User: The target is endonuclease III from Haloferacaceae.

Target sequence: MTNSRNSPDDDPRNSPDENPTVHSLDPAVLGTDDDPLALGSRSPVGTYALVFDAPAATIDVGALGEHRVSAGAYVYVGSAFGTGGLRRVLRHRRVAAGDHDARHWHVDYLGGHPAVGLARVVCVTDRDVECAVATELASSLGATAVDGFGSSDCSCDAHLARGDSVETATPLVEAAFRSKM

Starting minibinder sequence: MLSEAKKAEIRGAGERLIRKLEERGIPPEKVEAVRRMVDALLNDNYLEANRILKALPPADVEKFHSIAQDLFDLLEENYDEIVEQAKRQAAAQ

The two are predicted to dock like this:
């Protein structure tokens, strides 16, 4: 590690990093041999979005009470620049599968609801674009009015957005990531 | 049980978060909850640490994590062990 802290690696021939690949993945791929992030053995940092497929439902957020959500695709944007990096997406998958009972984040109550499924993961490594992507998605999909579900690791207001379906929302999430690279 | 190496990581991450929470003027009772949770883990009191962790409102966890990410990332990394030890301690009560 290393060196090259105050410029793009101190190589004068470097342009700004090429647009890193936006990964748009079936969650089942993560941690397998087909996982381009190699989350089974690596902890790259980056920004991610979780695309949930939800029916109309009432979400019980423990002491915070019940929250009604409309059917649709719910897109949560988060950052993963701490110790575990993007491996935290594996945790979100465990919550969605019913294999992890922690409810530390508001998104855990949505993702952990038995009728809600994690349908897609969209992410980029090494770029902290959480607020930019969340803001773009609030414009293109719409911010949700569910209290407490807009909180995240940054100060912008729109960390959970709602679209009509996974099929229509996923391309917009992918475009948002590509546009903020 | 958490190894001494893992406890050292948790101690450092906890101290950094607590310092930043105090600098940001976070209400003292919330800072104290974090302090008690870390102290409980360092003293192998998993029942108490888990109780405090589950009692933290998600909005507080999210805000604290946005201020310094490592403590809650470490807790999530070690969640299965913390909960298993808390269950063993509850069964021994």
């Amino acid at each position: 590690m290393t060196n090259s802290r105050n410029s793009p690696d101190d190589d004068p021939r470097n342009s700004p990093d090429e647009n890193p690949t936006v990964h748009s993945l079936d969650p089942a791929v993560l941690g397998t041999d087909d996982d381009p992030l190699a989350l089974g053995s690596r902890s790259p940092v980056g920004t991610y979005a979780l695309v949930f497929d939800a029916p109309a439902a009432t979400i019980d957020v423990g002491a915070l009470g019940e929250h009604r959500v409309s059917a649709g695709a719910y897109v949560y944007v988060g950052s993963a620049f701490g110790t575990g990096g993007l491996r935290r997406v594996l945790r979100h998958r465990r919550v969605a599968a019913g294999d992890h009972d922690a409810r530390h984040w508001h998104v855990d109550y949505l993702g952990g609801h038995p009728a809600v499924g994690l349908a897609r993961v969209v992410c980029v490594t090494d770029r902290d674009v959480e607020c930019a992507v969340a803001t773009e998605l609030a414009s293109s999909l719409g911010a949700t009015a569910v209290d407490g579900f807009g909180s995240s690791d940054c100060s912008c207001d729109a960390h959970l957005a709602r679209g009509d379906s996974v099929e229509t929302a996923t391309p917009l999430v992918e475009a948002a990531f590509r546009s903020k690279m | 049980m958490l190894s001494e190496a893992k406890k050292a990581e948790i101690r450092g991450a906890g101290e950094r978060l607590i310092r930043k929470l105090e600098e940001r003027g976070i209400p003292p009772e919330k800072v104290e909850a974090v302090r008690r949770m870390v102290d409980a883990l360092l003293n192998d009191n998993y029942l108490e640490a888990n109780r405090i962790l589950k009692a933290l409102p998600p909005a507080d966890v999210e805000k604290f994590h946005s201020i310094a990410q490592d403590l809650f990332d470490l807790l999530e990394e070690n969640y299965d062990e913390i909960v298993e030890q808390a269950k063993r301690q509850a069964a021994a009560q």

Advisor: All structures and binding outcomes discussed here come from computation, not from measurement.

User: What does D73N do to the starting binder?

Advisor: It is predicted to bind worse. Binder Asp73, in helix 5, forms a salt bridge with target Arg88, whereas the Asn73 variant cannot be placed reliably. Asparagine keeps the size but drops the charge, which suggests that a carboxylate suits this spot. The starting design remains the incumbent.

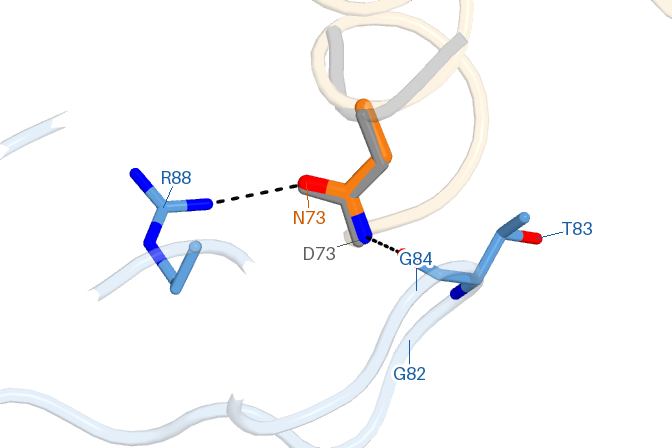
D73N is shown with the old side chain in gray, the new one in orange, and target Gly82, Thr83, Gly84 and Arg88 in blue. These views use one predicted model apiece and draw its polar contacts as dashes; the discussion ignores those that don't recur across predictions.

User: And D73Q, at the same position?

Advisor: D73Q comes out far behind in the prediction and is dropped. Again there is no dependable pose. Glutamine lacks the charge that pairs with target Arg88 and is also longer, so reach may matter here too.

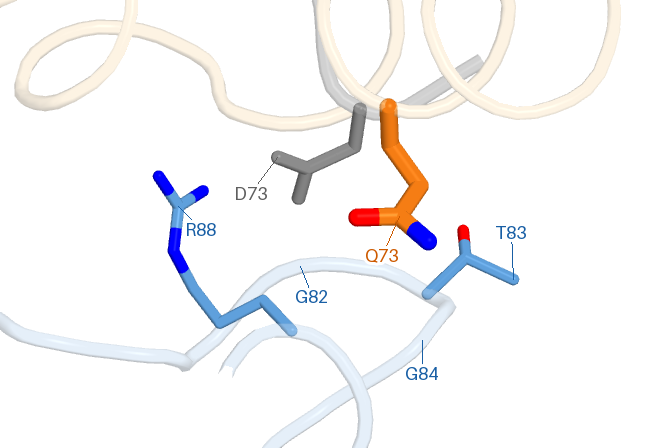
D73Q is shown with target Gly82, Thr83, Gly84 and Arg88.

User: How about E62F together with Q69H?

Advisor: The pair is expected to hurt greatly. In the incumbent, Glu62 in helix 4 rests against target Trp105, His106 and Ser151 and hydrogen-bonds to the side chain and backbone of His106. Binder Gln69, in helix 5, bonds to target Ser79 and the backbone of Phe81 and Gly82. Rings may fit these polar sites poorly, but the variant's placement is uncertain and neither substitution can be blamed alone. Both are discarded.

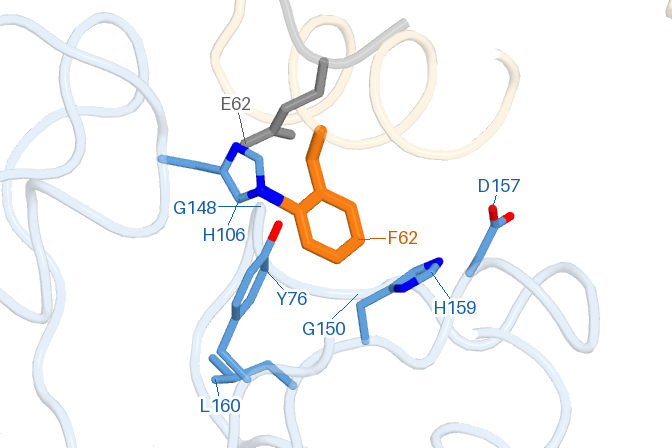
E62F is shown with target residues including His106, Gly148, Asp157 and His159.

User: What happens with D80Y?

Advisor: It comes out about level in the prediction, so the incumbent stays. In helix 5, binder Asp80 makes a salt bridge with target Arg94. Tyr80 instead lies against target His100 and hydrogen-bonds to it and to the Asp99 backbone, while binder Gln69 adds bonds to target Arg88 and the Ser79 backbone. Gains and losses appear to cancel.

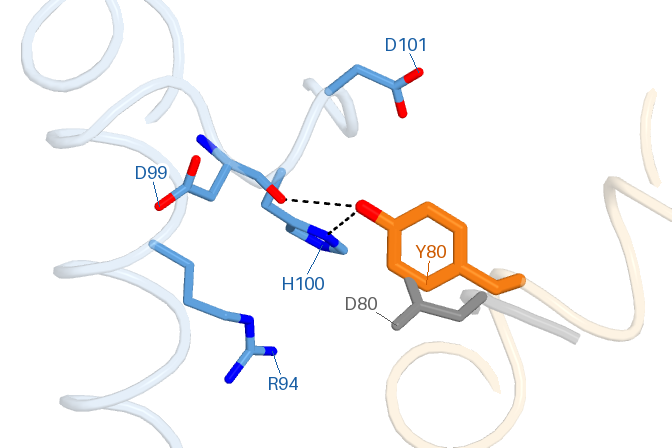
D80Y is shown with target Arg94, Asp99, His100 and Asp101.

User: How does E76A fare?

Advisor: It is predicted to bind much worse and is not kept. Binder Glu76, in helix 5, lies along target Arg91, pairs with its charge and hydrogen-bonds to target His104. Alanine's methyl group can make neither polar interaction, which may explain why the variant has no trustworthy pose.

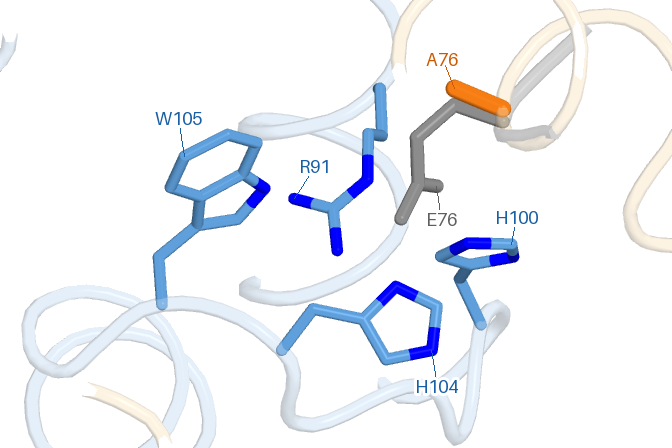
E76A is laid onto the earlier design's pose, with target Arg91, His100, His104 and Trp105.

User: This round tries A68D. What is the result?

Advisor: A68D comes out ahead in the prediction and becomes the incumbent. Position 68 is in a binder loop, where neither alanine nor aspartate keeps a contact with the target. Elsewhere, binder Lys63 now touches target Asp153. The effect may be indirect, as the contacts at position 68 do not explain it.

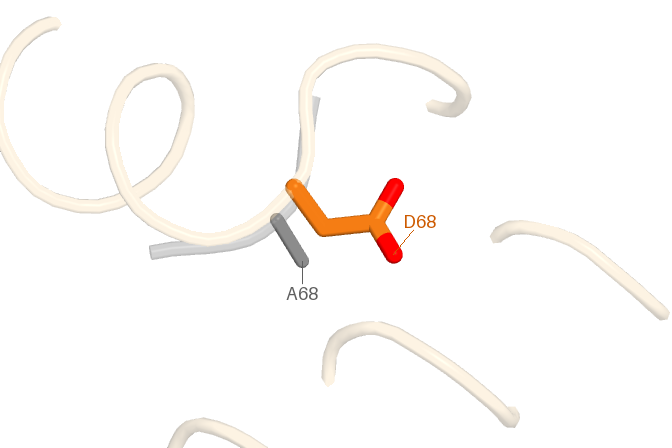
A68D is shown with no target residue close enough to draw.

User: What about D70N on that design?

Advisor: Predicted binding is essentially unchanged, and Asp70 stays. This helix 5 residue hydrogen-bonds to both the backbone and the side chain of target Thr83. Asn70 keeps only the backbone bond, so the charge and the side-chain bond seem dispensable.

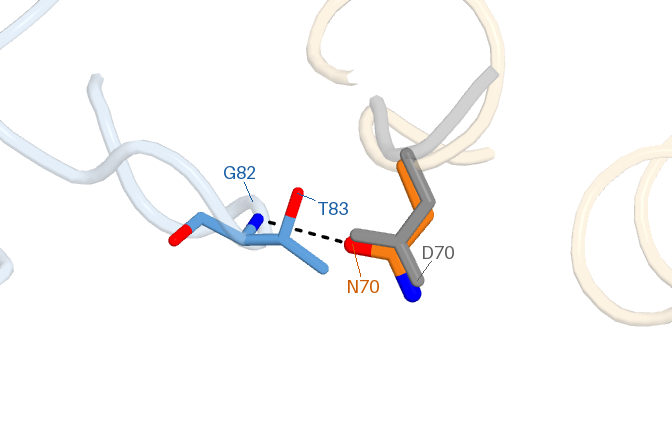
D70N is shown with target Gly82 and Thr83.

User: And K54E combined with I67N?

Advisor: Together they are expected to help, and both join A68D in the incumbent. Neither position 54 in helix 3 nor position 67 in helix 4 has a lasting target contact before or after. Binder Asp73 gains packing and a hydrogen bond with the backbone of target Gly84, and binder Asp70 trades its bond to the side chain of target Thr83 for packing. Binder Tyr79 loses a bond to target Asp101. A closer fit to the target's glycine-rich loop may be responsible, but neither substitution can take the credit alone.

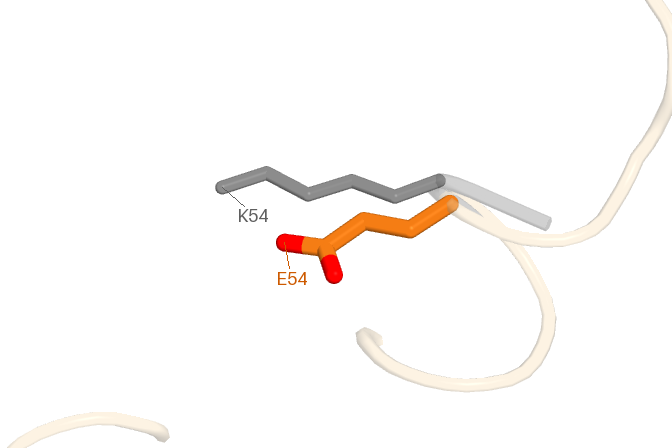
K54E is shown with no target residue near enough to appear.

User: What does V61N do?

Advisor: It falls far behind in the prediction and is set aside. Binder Val61, in helix 4, sits against target Trp105. With Asn61 the binder shifts: that residue meets target Leu64 and His106 instead, and binder Glu62 and His65 lose hydrogen bonds to the side chains of target His106 and Arg88, respectively. The indole ring probably favors a nonpolar neighbor over an amide, which is costly to remove from water.

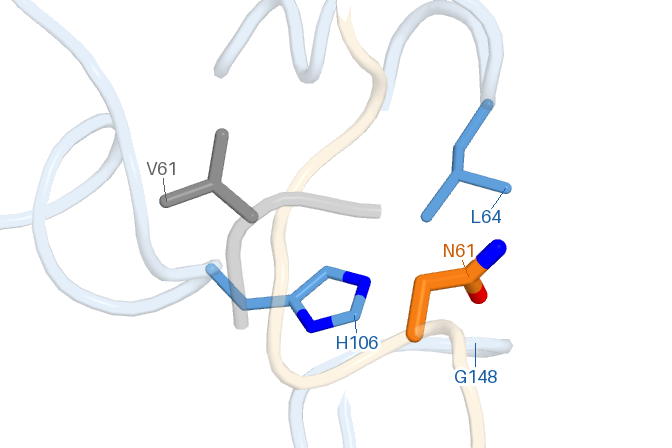
V61N is shown with the old binder laid onto the new pose, beside target Leu64, His106 and Gly148.

User: How do K63R and D73P fare together?

Advisor: They are predicted to bind far worse, and the incumbent stands. Binder Lys63, in helix 4, only grazes target Ser152. Binder Asp73 nestles against target Gly82 and Gly84, bonds to the Thr83 and Gly84 backbone, and pairs with Arg88. The variant has no reliable placement. Proline cannot make those polar contacts and may distort helix 5, although this round does not separate its effect from that of Arg63.

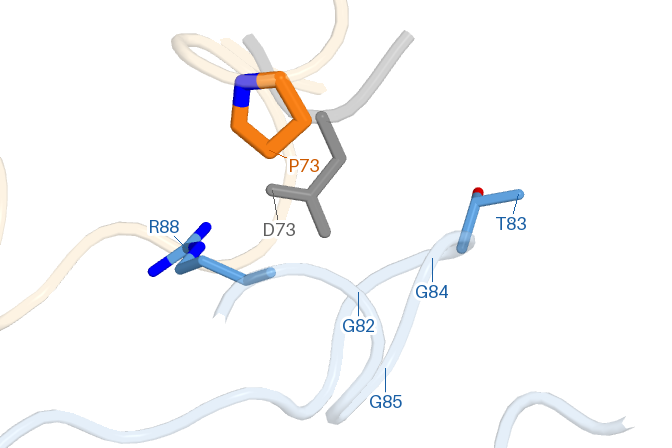
D73P is shown with target Gly82, Thr83, Gly84, Gly85 and Arg88.

User: What is the outcome for D70T?

Advisor: It is expected to hurt a great deal, so it is dropped. Binder Thr70 still touches target Thr83 but loses Asp70's hydrogen bond to its backbone, and binder Asp73 comes away from target Gly82. Asparagine keeps that bond and is tolerated, which suggests the bond matters. Threonine's short, branched side chain may not reach far enough to make it.

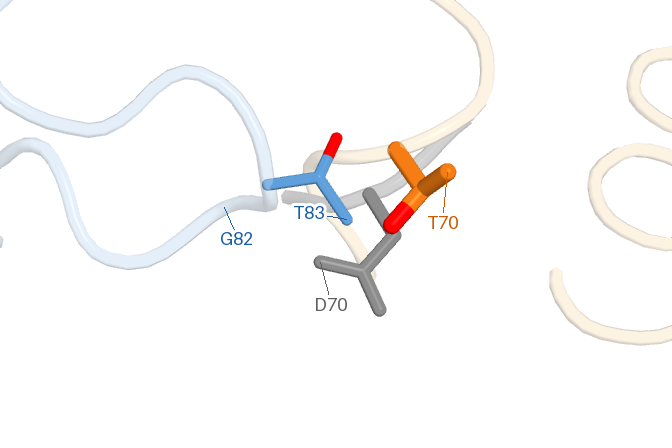
D70T is shown with target Gly82 and Thr83.

User: And P58I with E62Q?

Advisor: This pair comes out well behind in the prediction and is not carried forward. In the incumbent's helix 4, Pro58 fits against target His104, Trp105 and His106, while Glu62 touches the latter two and hydrogen-bonds to His106. Losing the compact ring, the charge or both could disturb this patch, but the variant's pose is too uncertain to say.

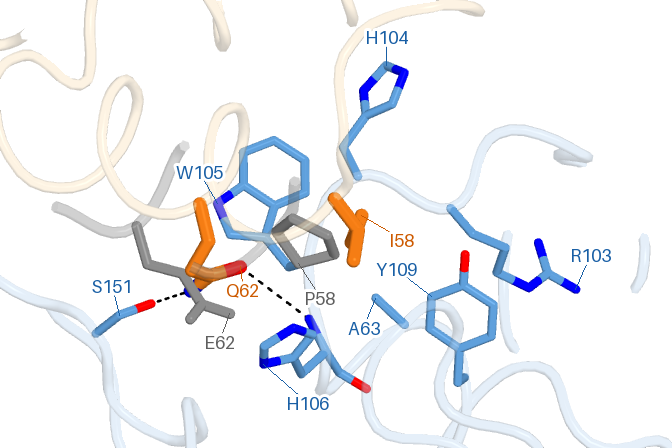
P58I and E62Q are shown with target residues including His104, Trp105, His106 and Tyr109.

User: What about P58N and E62T at those positions?

Advisor: They are predicted to bind much worse, leaving the incumbent in place. The binder moves, and Asn58 touches and hydrogen-bonds to target Tyr109 in place of proline's contacts from His104 to His106. Binder Thr62 merely brushes target His104 and Trp105, without glutamate's bonds to His106. Binder Val61 and His65 also leave target Trp105. The original pair seems to hold helix 4 in register, though their separate shares are unknown.

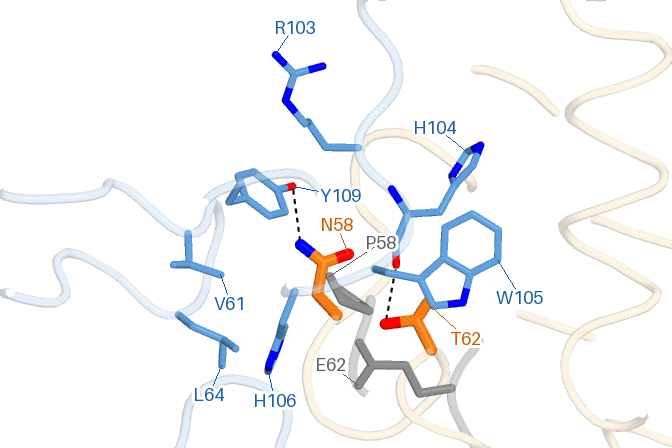
P58N and E62T are shown with target residues including His104, Trp105, His106 and Tyr109.

User: What does H65Y do?

Advisor: It is predicted to bind better and enters the incumbent. Binder His65, in helix 4, touches target Trp105 and hydrogen-bonds to Arg88, whereas Tyr65 lies against both. Binder Val61 gains contact with target His104, binder Glu76 reaches target Trp105, and binder Gln69 bonds to the backbone of target Ser79. The larger ring plausibly fills this space better, enough to outweigh the loss of binder Asp73's salt bridge with target Arg88.

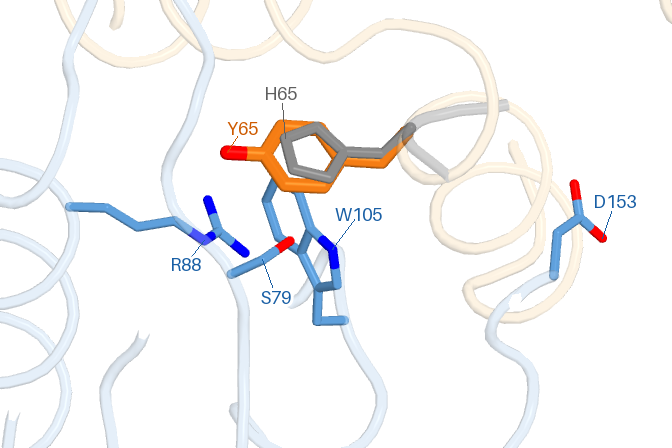
H65Y is shown with target Ser79, Arg88, Trp105 and Asp153.

User: How does A59S compare?

Advisor: It makes no appreciable difference in the prediction and is not adopted. Alanine and serine at this helix 4 position both just skim target His106, so the added hydroxyl apparently finds little to do.

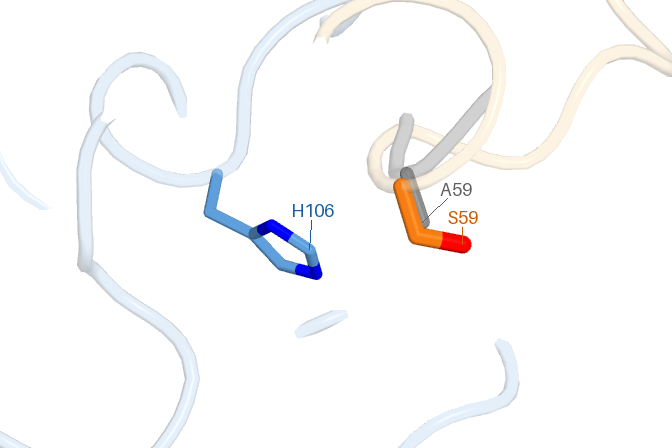
A59S is shown with target His106.

User: And V61N together with D70N?

Advisor: The combination is expected to hurt badly, and the incumbent holds. Binder Asn61 stays against target His104 and bonds to its backbone, but loses valine's contact with Trp105. Binder Asn70 keeps aspartate's contacts with target Thr83 and also touches Gly82. Binder Asp73 regains its salt bridge, yet binder Tyr65, Glu76 and Tyr79 lose packing against target Arg88, Trp105 and His104, respectively. The single substitutions point to V61N as the likely cause, though those rounds use earlier incumbents.

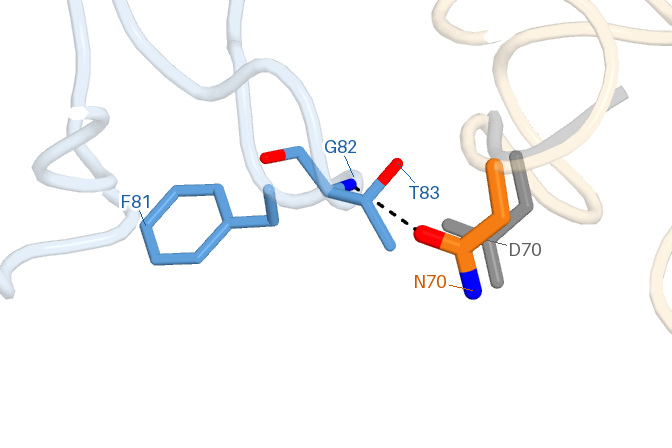
D70N is shown with target Phe81, Gly82 and Thr83.

User: Which design is best overall, and what does this target want from a binder?

Advisor: The design carrying K54E, H65Y, I67N and A68D comes out far ahead of the start in the prediction, with a confidently modelled interface.

Final sequence: MLSEAKKAEIRGAGERLIRKLEERGIPPEKVEAVRRMVDALLNDNYLEANRILEALPPADVEKFYSNDQDLFDLLEENYDEIVEQAKRQAAAQ

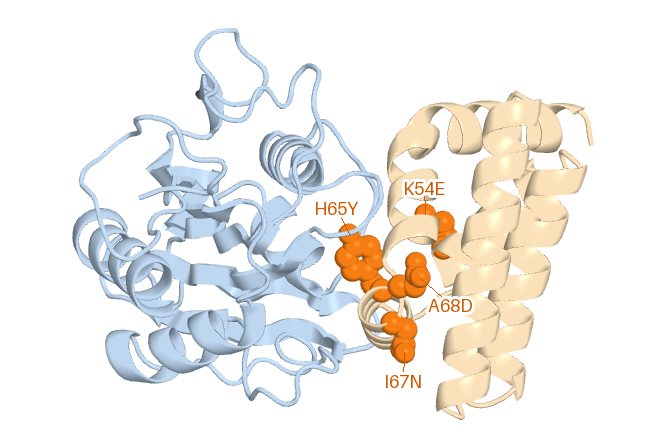
The whole final complex is shown with the target in pale blue, the binder in pale orange, and side chains that differ from the start as orange spheres.

The predictions favor a binder whose helix 4 covers target His104, Trp105 and His106. That means compact Pro58, nonpolar Val61, Glu62 bonding to target His106, and aromatic Tyr65 against target Trp105 and Arg88. Positions 58 and 62 change only in paired substitutions, so their individual needs are less certain.

On helix 5, they favor polar side chains that bond to the target backbone between Ser79 and Gly84: Gln69, aspartate or asparagine at 70, and Asp73. The value of Asp73 may extend beyond its salt bridge, which the final design lacks. Binder Glu76 supplies a long acidic side chain for target Arg91 and the nearby histidines, and binder Tyr79, never varied, rests on target His100, Ala102 and His104.

The margins look more permissive, tolerating serine at binder position 59 and tyrosine at 80. Predicted gains can also come from positions with no direct contact at first, although binder Glu54 does bond to target His104 in the final model. The predictions disfavor asparagine at 61, threonine at 70, neutral amides at 73 and alanine at 76, as well as the tested pairs that replace Glu62 or put proline into helix 5.